The site on this Hpt domain-containing protein from Erythrobacteraceae posed a problem of mixed chemistry: a binder had to cover leucine, alanine and phenylalanine side chains while also accommodating the arginines and glutamates beside them. All structures and binding outcomes described here were predicted by computation, and none was measured.

Target sequence: MRMLPRSLDTALATAVGPDPALHRELRDALLESVERQVDLLRQARGDAHWYTVSARIRGLAVSFMDEDLTTVADAALLSAPGEPVVIDELTRWIEQTREEPIPG

Starting binder, a 78-residue minibinder: DEKIRELIEAALFIKRAIYGLVWNYIEDRRLEEGLTEEEEEELIREAEEKFRRIRRRADKLYRKIEKLMREEEEEEEQ

Folding the sequences together gives this model.
Amino acid sequence: MRMLPRSLDTALATAVGPDPALHRELRDALLESVERQVDLLRQARGDAHWYTVSARIRGLAVSFMDEDLTTVADAALLSAPGEPVVIDELTRWIEQTREEPIPG
Amino acid sequence: DEKIRELIEAALFIKRAIYGLVWNYIEDRRLEEGLTEEEEEELIREAEEKFRRIRRRADKLYRKIEKLMREEEEEEEQ
């Protein structure tokens, strides 16, 4: 049962606790990938682009078992393209994830 | 044993995470109408190189798990 906003770090700590370098590399790679997709989302010029990028974010979220990111990506898929609340939530996810220390 | 089970579960998570990173890299760079077979193969190689270090660390973990499983089986056969 997830009780904290940092579910990604909890999942990674459980999965790779004995290898902090692997934990850091996976987290950094996820952040880099999500940051790129969110930047594309901010620049989306049409509905198809918005939903395609949103689906890619969801794929990342599901692959990392990040329920918070999955929830926001689902909201993006159900929203009108350009919805500021979605962009704000994704930006907040990135900031929180970047600022969290690596457990262990 | 429980320790080995936890390591196997971690390995499965890592495989899934790496698959997601590779998939995202490829889908981000794929043309809407698709790629030629040659272009597809090159894109896959680029994605594999991008995440090579993470995959090498994951492979090391997989080999460690295999070694522990083999050692446990040898002890139980005594």
């Amino acid at each position: 049962m997830r009780m904290l906003p940092r579910s990604l770090d909890t999942a990674l700590a459980t999965a790779v606790g004995p290898d902090p370098a692997l934990h850091r590399e996976l987290r950094d790679a996820l952040l880099e990938s999500v940051e790129r997709q969110v930047d594309l989302l901010r620049q989306a010029r049409g509905d198809a682009h918005w939903y395609t990028v949103s689906a890619r974010i969801r794929g990342l979220a599901v692959s990392f078992m990040d329920e918070d990111l999955t929830t926001v990506a689902d909201a993006a898929l159900l929203s009108a393209p350009g919805e500021p609340v979605v962009i704000d939530e994704l930006t907040r996810w990135i900031e929180q994830t970047r600022e969290e220390p690596i457990p262990g | 044993d429980e320790k080995i089970r936890e390591l196997i579960e971690a390995a499965l998570f890592i495989k899934r995470a790496i698959y997601g990173l590779v998939w995202n890299y490829i889908e981000d760079r794929r043309l809407e109408e698709g790629l030629t077979e040659e272009e597809e193969e090159e894109l896959i190689r680029e994605a594999e190189e991008k995440f090579r270090r993470i995959r090498r660390r994951a492979d090391k973990l997989y080999r460690k798990i295999e070694k522990l499983m083999r050692e446990e089986e040898e002890e139980e056969e005594q």

In the starting model, the binder's first helix ran from target Ala11 and Ala15, across Phe64, to Arg36 and Gln37. Its second helix lay against target Leu22, Glu25 and Leu26. Each trial introduced mutations into the binder, starting from the best design so far.

With p.Leu31Gln applied, predicted binding to the target was enhanced. Binder Leu31, in the first helix, had made no steady contact, whereas glutamine formed a hydrogen bond with target Arg56. An amide can accept a hydrogen bond from arginine, which leucine cannot, and this probably explained the gain. The mutation was carried forward.

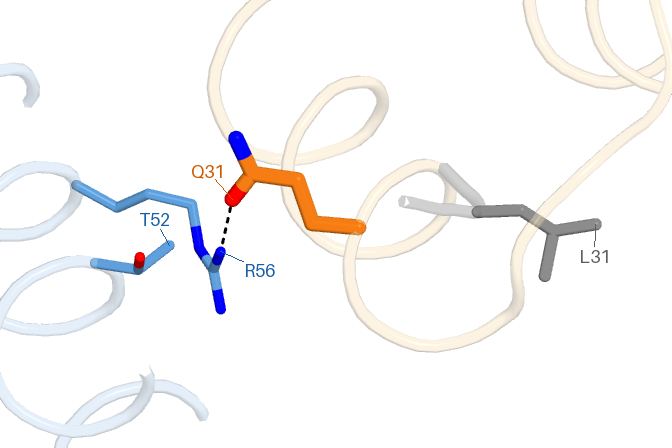
Mutation p.Leu31Gln with target Thr52 and Arg56, the old binder laid onto the new pose; in close-ups the old side chain is gray, the new one orange and the target's residues blue. The close-ups each come from a single predicted structure, whose polar contacts are dashed; the text goes by what most predictions agree on, which may be fewer bonds.

With p.Asp1Ser and p.Tyr62Phe, modelled binding improved. Neither the binder's N-terminal residue nor position 62 in its second helix touched the target steadily, before or after. The first helix did shift its contacts: binder Glu6 and Leu7 took up packing on the patch of target Ala11, Leu12 and Ala15, while binder Ala10 and Phe13 gave up some of theirs. Any effect was presumably indirect and could not be assigned to either mutation. Both were kept.

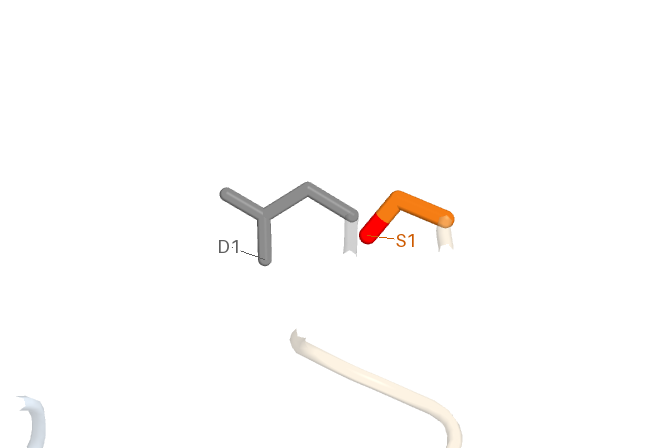
Mutation p.Asp1Ser, the old binder laid onto the new pose, with no target residue close enough to draw.

In the p.Asn24Thr and p.Ile26Val variant, the predicted association was weaker than in the best design so far. Binder Asn24 had hydrogen-bonded to target Gln37 and packed on Leu60, but the shorter threonine only packed on Gln37. Binder position 26 made no steady contact in either form. The lost amide was the likelier cause, though the pairing left this uncertain.

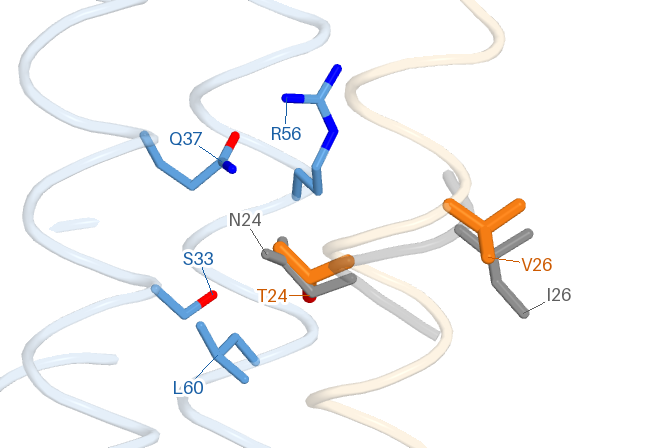
Mutations p.Asn24Thr and p.Ile26Val, with target Ser33, Gln37, Arg56 and Leu60.

For variant p.Ala10Asn with p.Ala17Gly, computed affinity was lower. Binder Ala10 had rested on target Leu12; asparagine instead hydrogen-bonded to the backbone of target Thr14 and packed on Thr14 and Ala15. Glycine at binder position 17 scarcely reached target Ser63 and Phe64, where alanine had packed on the ring. Either a polar group in a nonpolar patch or the missing methyl could have outweighed the new hydrogen bond.

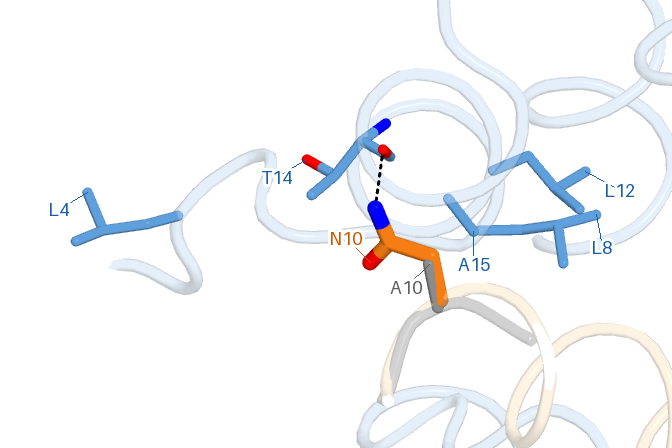
Mutation p.Ala10Asn, with target Leu12, Thr14 and Ala15.

With p.Lys15Ser and p.Arg56Glu applied, binding was predicted to be reduced. Neither binder position had a steady target contact before or after, although packing by binder Glu6, Leu7 and Glu9 was lost. The pair made the binder more negative and may have altered its helices, but the contacts offered no direct explanation.

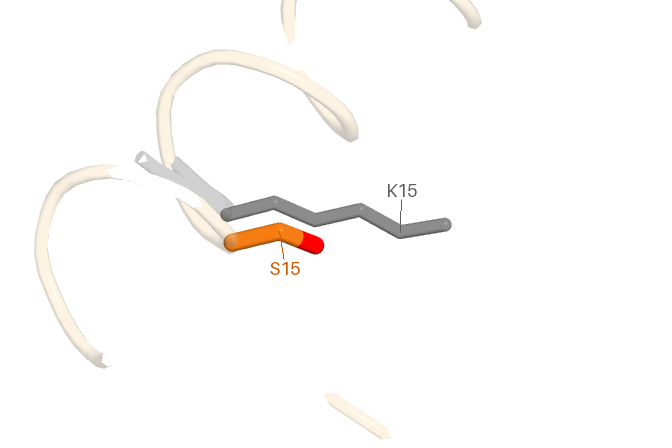
Mutation p.Lys15Ser, with no target residue close enough to draw.

With p.Val22Ile, predicted binding held steady. Neither side chain at this first-helix position engaged the target. Binder Asn24 lost its hydrogen bond to target Gln37 in this model, suggesting that the bond alone was not decisive. The mutation was not retained.

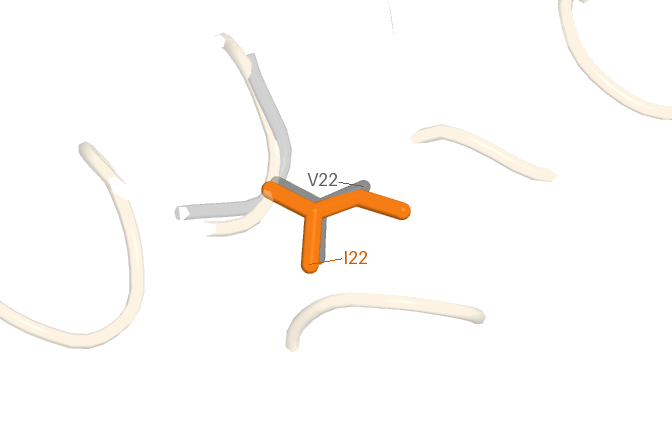
Mutation p.Val22Ile, with no target residue near enough to show.

In the p.Ala17Gly and p.Phe51Tyr variant, the modelled interaction was weaker than in the best design so far. Tyrosine in the binder's second helix packed on target Ala29, which phenylalanine had only grazed, but Gly17 again gave up the packing on target Phe64. Glycine also tends to destabilize helices, making it the common suspect in both trials that included it, although it was never tested alone.

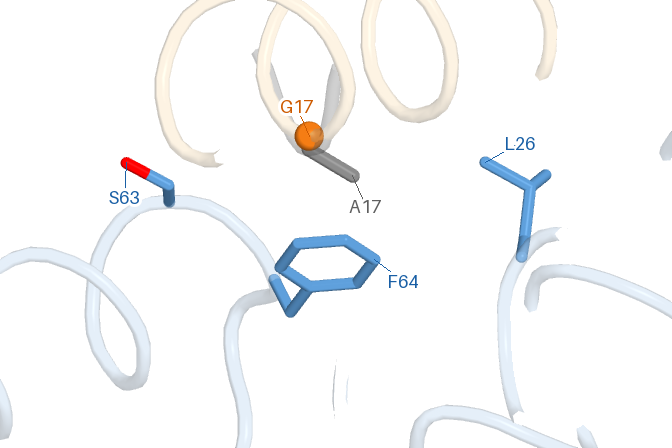
Mutation p.Ala17Gly, with target Leu26, Ser63 and Phe64.

For variant p.Ala10Pro, predicted affinity was lower. Proline packed on target Ala15 instead of Leu12, and binder Glu6, Leu7 and Glu9 lost contacts with target Ala11, Ala15 and Leu8, respectively. Lacking a backbone amide hydrogen, proline probably distorted this stretch of the first helix.

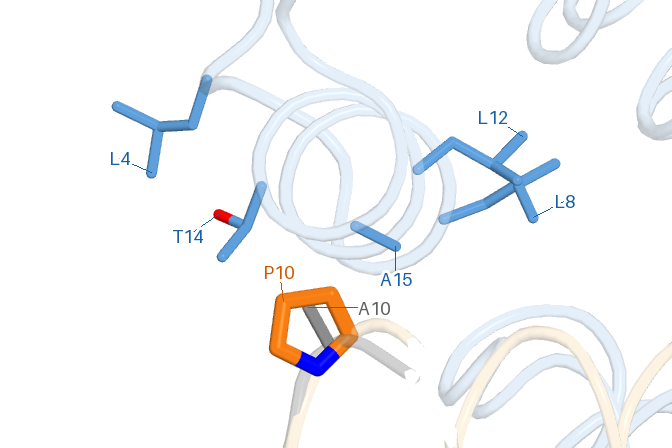
Mutation p.Ala10Pro, with target Leu8, Leu12 and Ala15.

With p.Leu21Ile and p.Leu68Gln applied, predicted binding was greatly reduced. Binder Leu21 had packed between target Ala29 and Phe64, and binder Leu68 on target Ala15. The variant could not be placed reliably on the target, so its contacts were unknown. Branching close to the backbone at position 21, or polarity at 68, could each have spoiled a nonpolar fit.

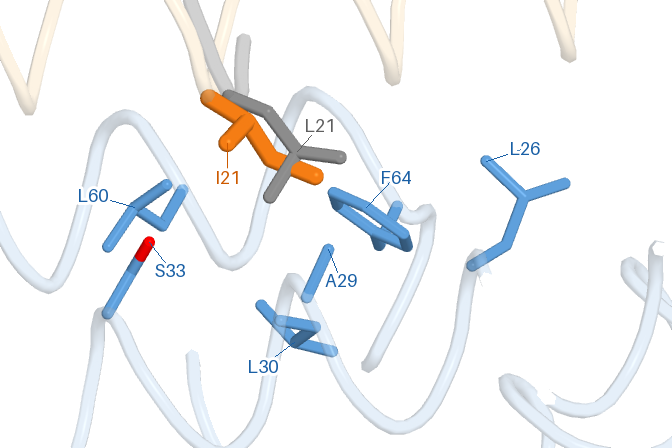
Mutation p.Leu21Ile, with target Leu26, Ala29, Leu60 and Phe64.

With p.Asp28Trp, modelled binding weakened. Binder Asp28 had formed a salt bridge with target Arg36, hydrogen-bonded to Gln37 and packed against both Arg36 and Arg56. Tryptophan retained only the packing on Arg36, and neighboring binder Trp23 and Gln31 also lost contacts. A small carboxylate appeared to suit this arginine-rich region better than a large neutral ring.

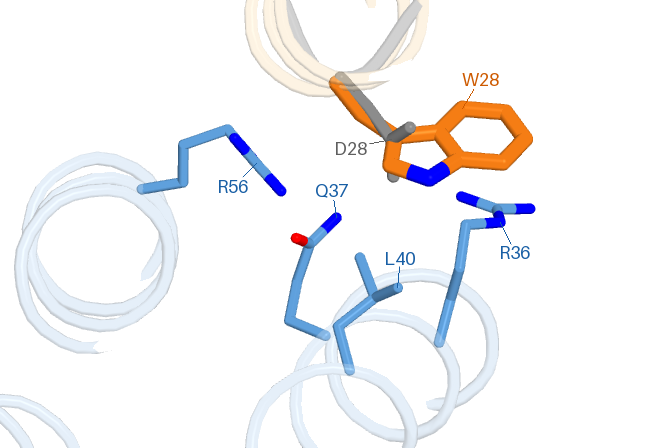
Mutation p.Asp28Trp, with target Arg36, Gln37, Leu40 and Arg56.

In the p.Arg53Lys variant, the predicted association was about as strong as in the best design so far. Lysine in the binder's second helix packed on target Glu25 as arginine had, keeping a long, positive side chain beside the acid. It was not carried forward.

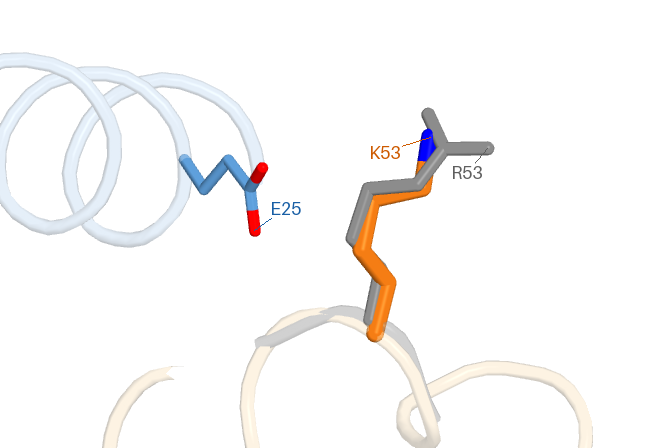
Mutation p.Arg53Lys, with target Glu25.

For variant p.Asn24Arg, computed affinity was much lower. Arginine kept the packing on target Leu60 and added some on Arg56, but lost the hydrogen bond to Gln37 and brought its positive charge close to target Arg56. Binder Trp23 also lost its contacts. Repulsion and crowding plausibly accounted for the size of the drop, which a new salt bridge from binder Asp28 to target Arg56 did not offset.

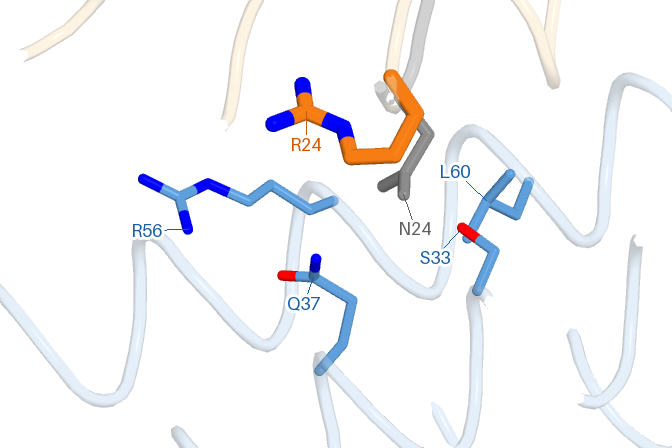
Mutation p.Asn24Arg, with target Gln37, Arg56 and Leu60.

With p.Phe51Asn applied, predicted binding was sharply reduced. Both side chains made only glancing contact with target Ala29, so direct contacts did not explain the result. Packing was lost at widely separated binder positions, Leu7, Trp23 and Glu32, while binder Arg57 gained a salt bridge to target Asp19. The aromatic ring may have supported the arrangement of the binder's own helices.

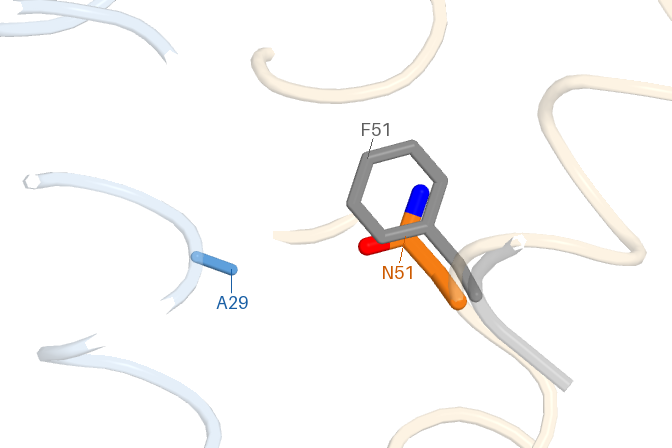
Mutation p.Phe51Asn, with target Ala29.

With p.Trp23Ser and p.Arg53Lys, modelled binding was essentially unchanged. Serine abandoned the packing that binder Trp23 had made on target Arg56 and Gly59, while binder Lys53 packed on target Glu25 and formed a salt bridge with it. Since the lysine had been neutral alone, the tryptophan seemed dispensable, though some compensation was possible. Neither mutation was kept.

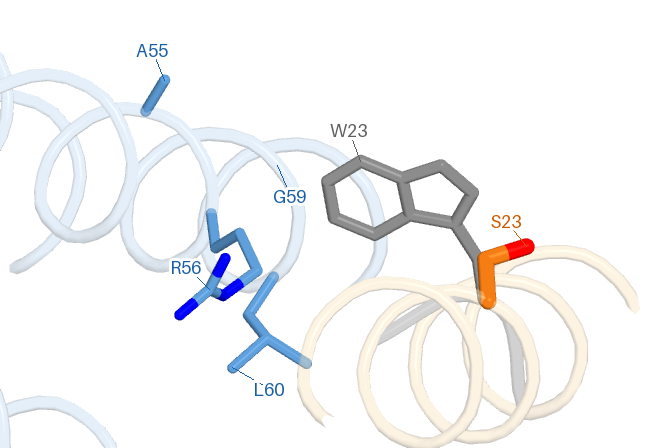
Mutation p.Trp23Ser, with target Ala55, Arg56, Gly59 and Leu60.

In the p.Leu21Phe and p.Lys64Arg variant, the predicted interaction was far weaker than in the best design so far. No reliable binding pose emerged to show what became of binder Leu21's packing on target Ala29 and Phe64, or binder Lys64's on target Val16. Lysine to arginine was the milder change, and both trials altering Leu21 had now lost the pose. This suggested a space fitted to leucine, although neither trial isolated that position.

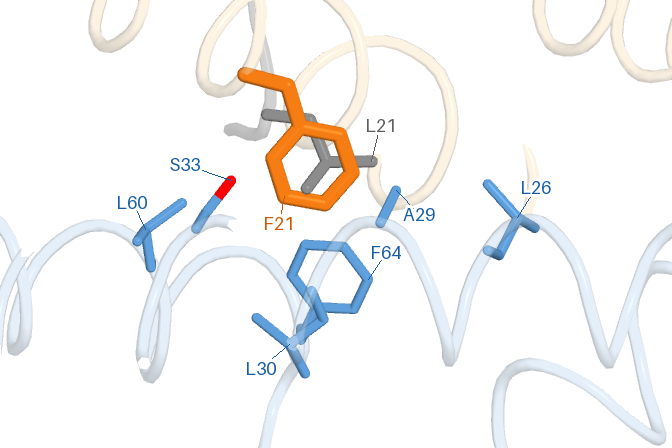
Mutation p.Leu21Phe, with target Leu26, Ala29, Leu60 and Phe64.

For variant p.Ala10Ile, predicted affinity was similar. Isoleucine kept the contact with target Leu12 and added Ala11, while binder Leu7 and Glu9 lost packing on target Leu12 and Leu8. The position seemed to accept a larger nonpolar group by trading one contact for another. The mutation was not adopted.

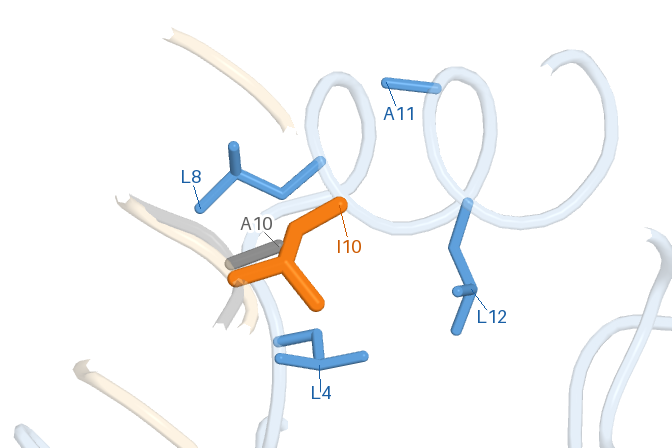
Mutation p.Ala10Ile, with target Leu8, Ala11 and Leu12.

With p.Arg53Val applied, binding was predicted to be maintained. Valine hardly reached target Glu25, on which arginine had packed. Neither charge nor length therefore seemed necessary here, perhaps because binder Arg57 already supplied a salt bridge to that glutamate. The best design so far remained unchanged.

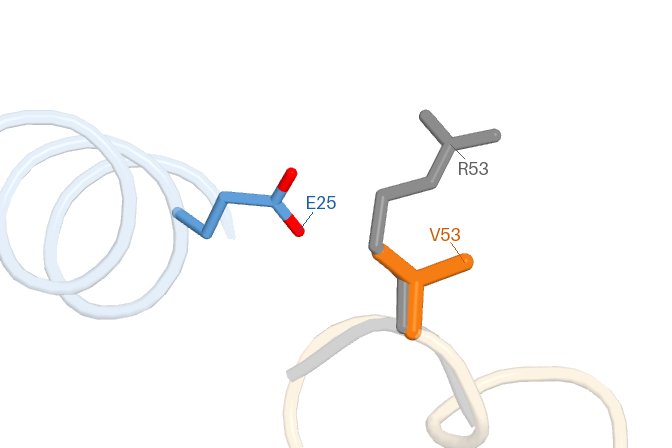
Mutation p.Arg53Val, with target Glu25.

With p.Ala17Val and p.Leu68Val, modelled binding weakened. Binder Val17 still packed on target Phe64, but the shorter side chain at binder position 68 no longer reached target Ala15. Binder Glu6 and Leu7 also lost packing, while Ala10 and Phe13 gained some. Crowding at position 17 or lost reach at 68 could have been responsible.

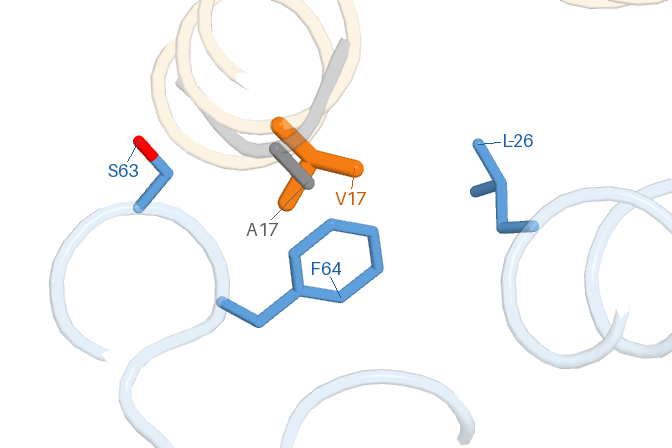
Mutation p.Ala17Val, with target Leu26, Ser63 and Phe64.

In the p.Asn24Met variant, the predicted association was weaker than in the best design so far. Methionine packed on target Gln37, Arg56 and Leu60 but made no hydrogen bond, and binder Gln31 and Glu32 lost nearby packing. Taken with threonine and arginine, this suggested that the site preferred asparagine's combination of compact shape and neutral amide.

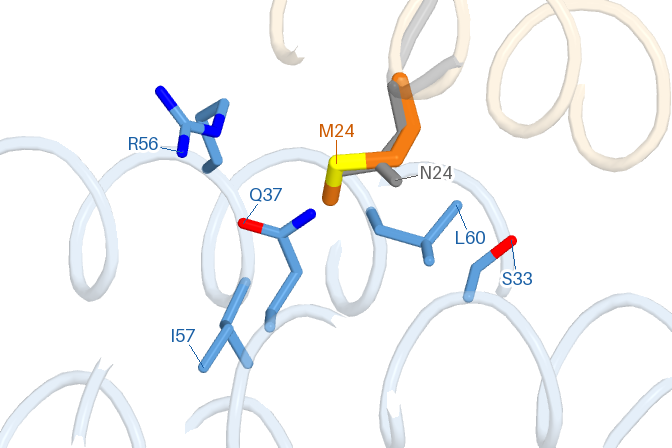
Mutation p.Asn24Met, with target Gln37, Arg56 and Leu60.

The best design overall came from the second trial and carried p.Asp1Ser, p.Leu31Gln and p.Tyr62Phe. It was predicted to bind better than the starting design, with a confidently modelled interface.

Final binder sequence: SEKIRELIEAALFIKRAIYGLVWNYIEDRRQEEGLTEEEEEELIREAEEKFRRIRRRADKLFRKIEKLMREEEEEEEQ

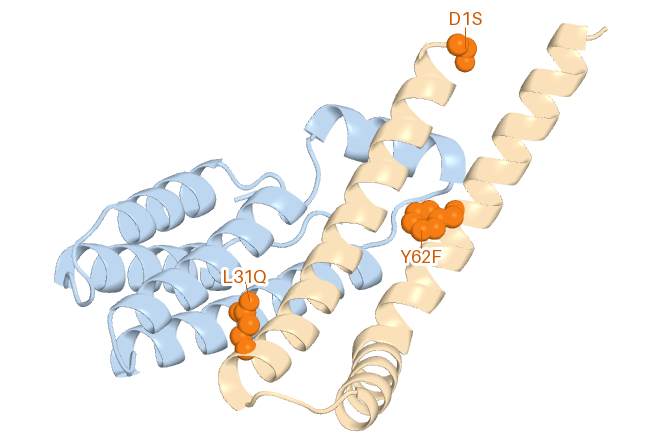
The final complex, with the target pale blue, the binder pale orange and side chains that differ from the start as orange spheres.

The predictions favored a binder that matched each part of the site separately. Around target Phe64, they favored closely fitting nonpolar residues, Ala17 and Leu21, on the evidence of paired mutations, with binder Phe13 packing alongside. Binder Leu7, Ala10, Leu61, Ile65 and Leu68 covered the patch at target Leu12, Ala15 and Val16, where position 10 also accepted isoleucine.

Facing target Arg36, Gln37 and Arg56, the predictions favored amides at binder positions 24 and 31 and a carboxylate at 28. Binder Glu32 added salt bridges to target Arg45 and Arg56, and binder Lys50 and Arg57 paired with target Glu32 and Glu25, although these three binder residues were never varied. Binder position 53, and probably 23, was tolerant, whereas Phe51 mattered despite its minimal target contact. The changes to avoid, by these predictions, were positive charge at position 24 beside target Arg56, nonpolar bulk in place of Asn24 or Asp28, proline at 10, a small polar residue at 51 and, less certainly, glycine at 17 or a differently shaped side chain at 21.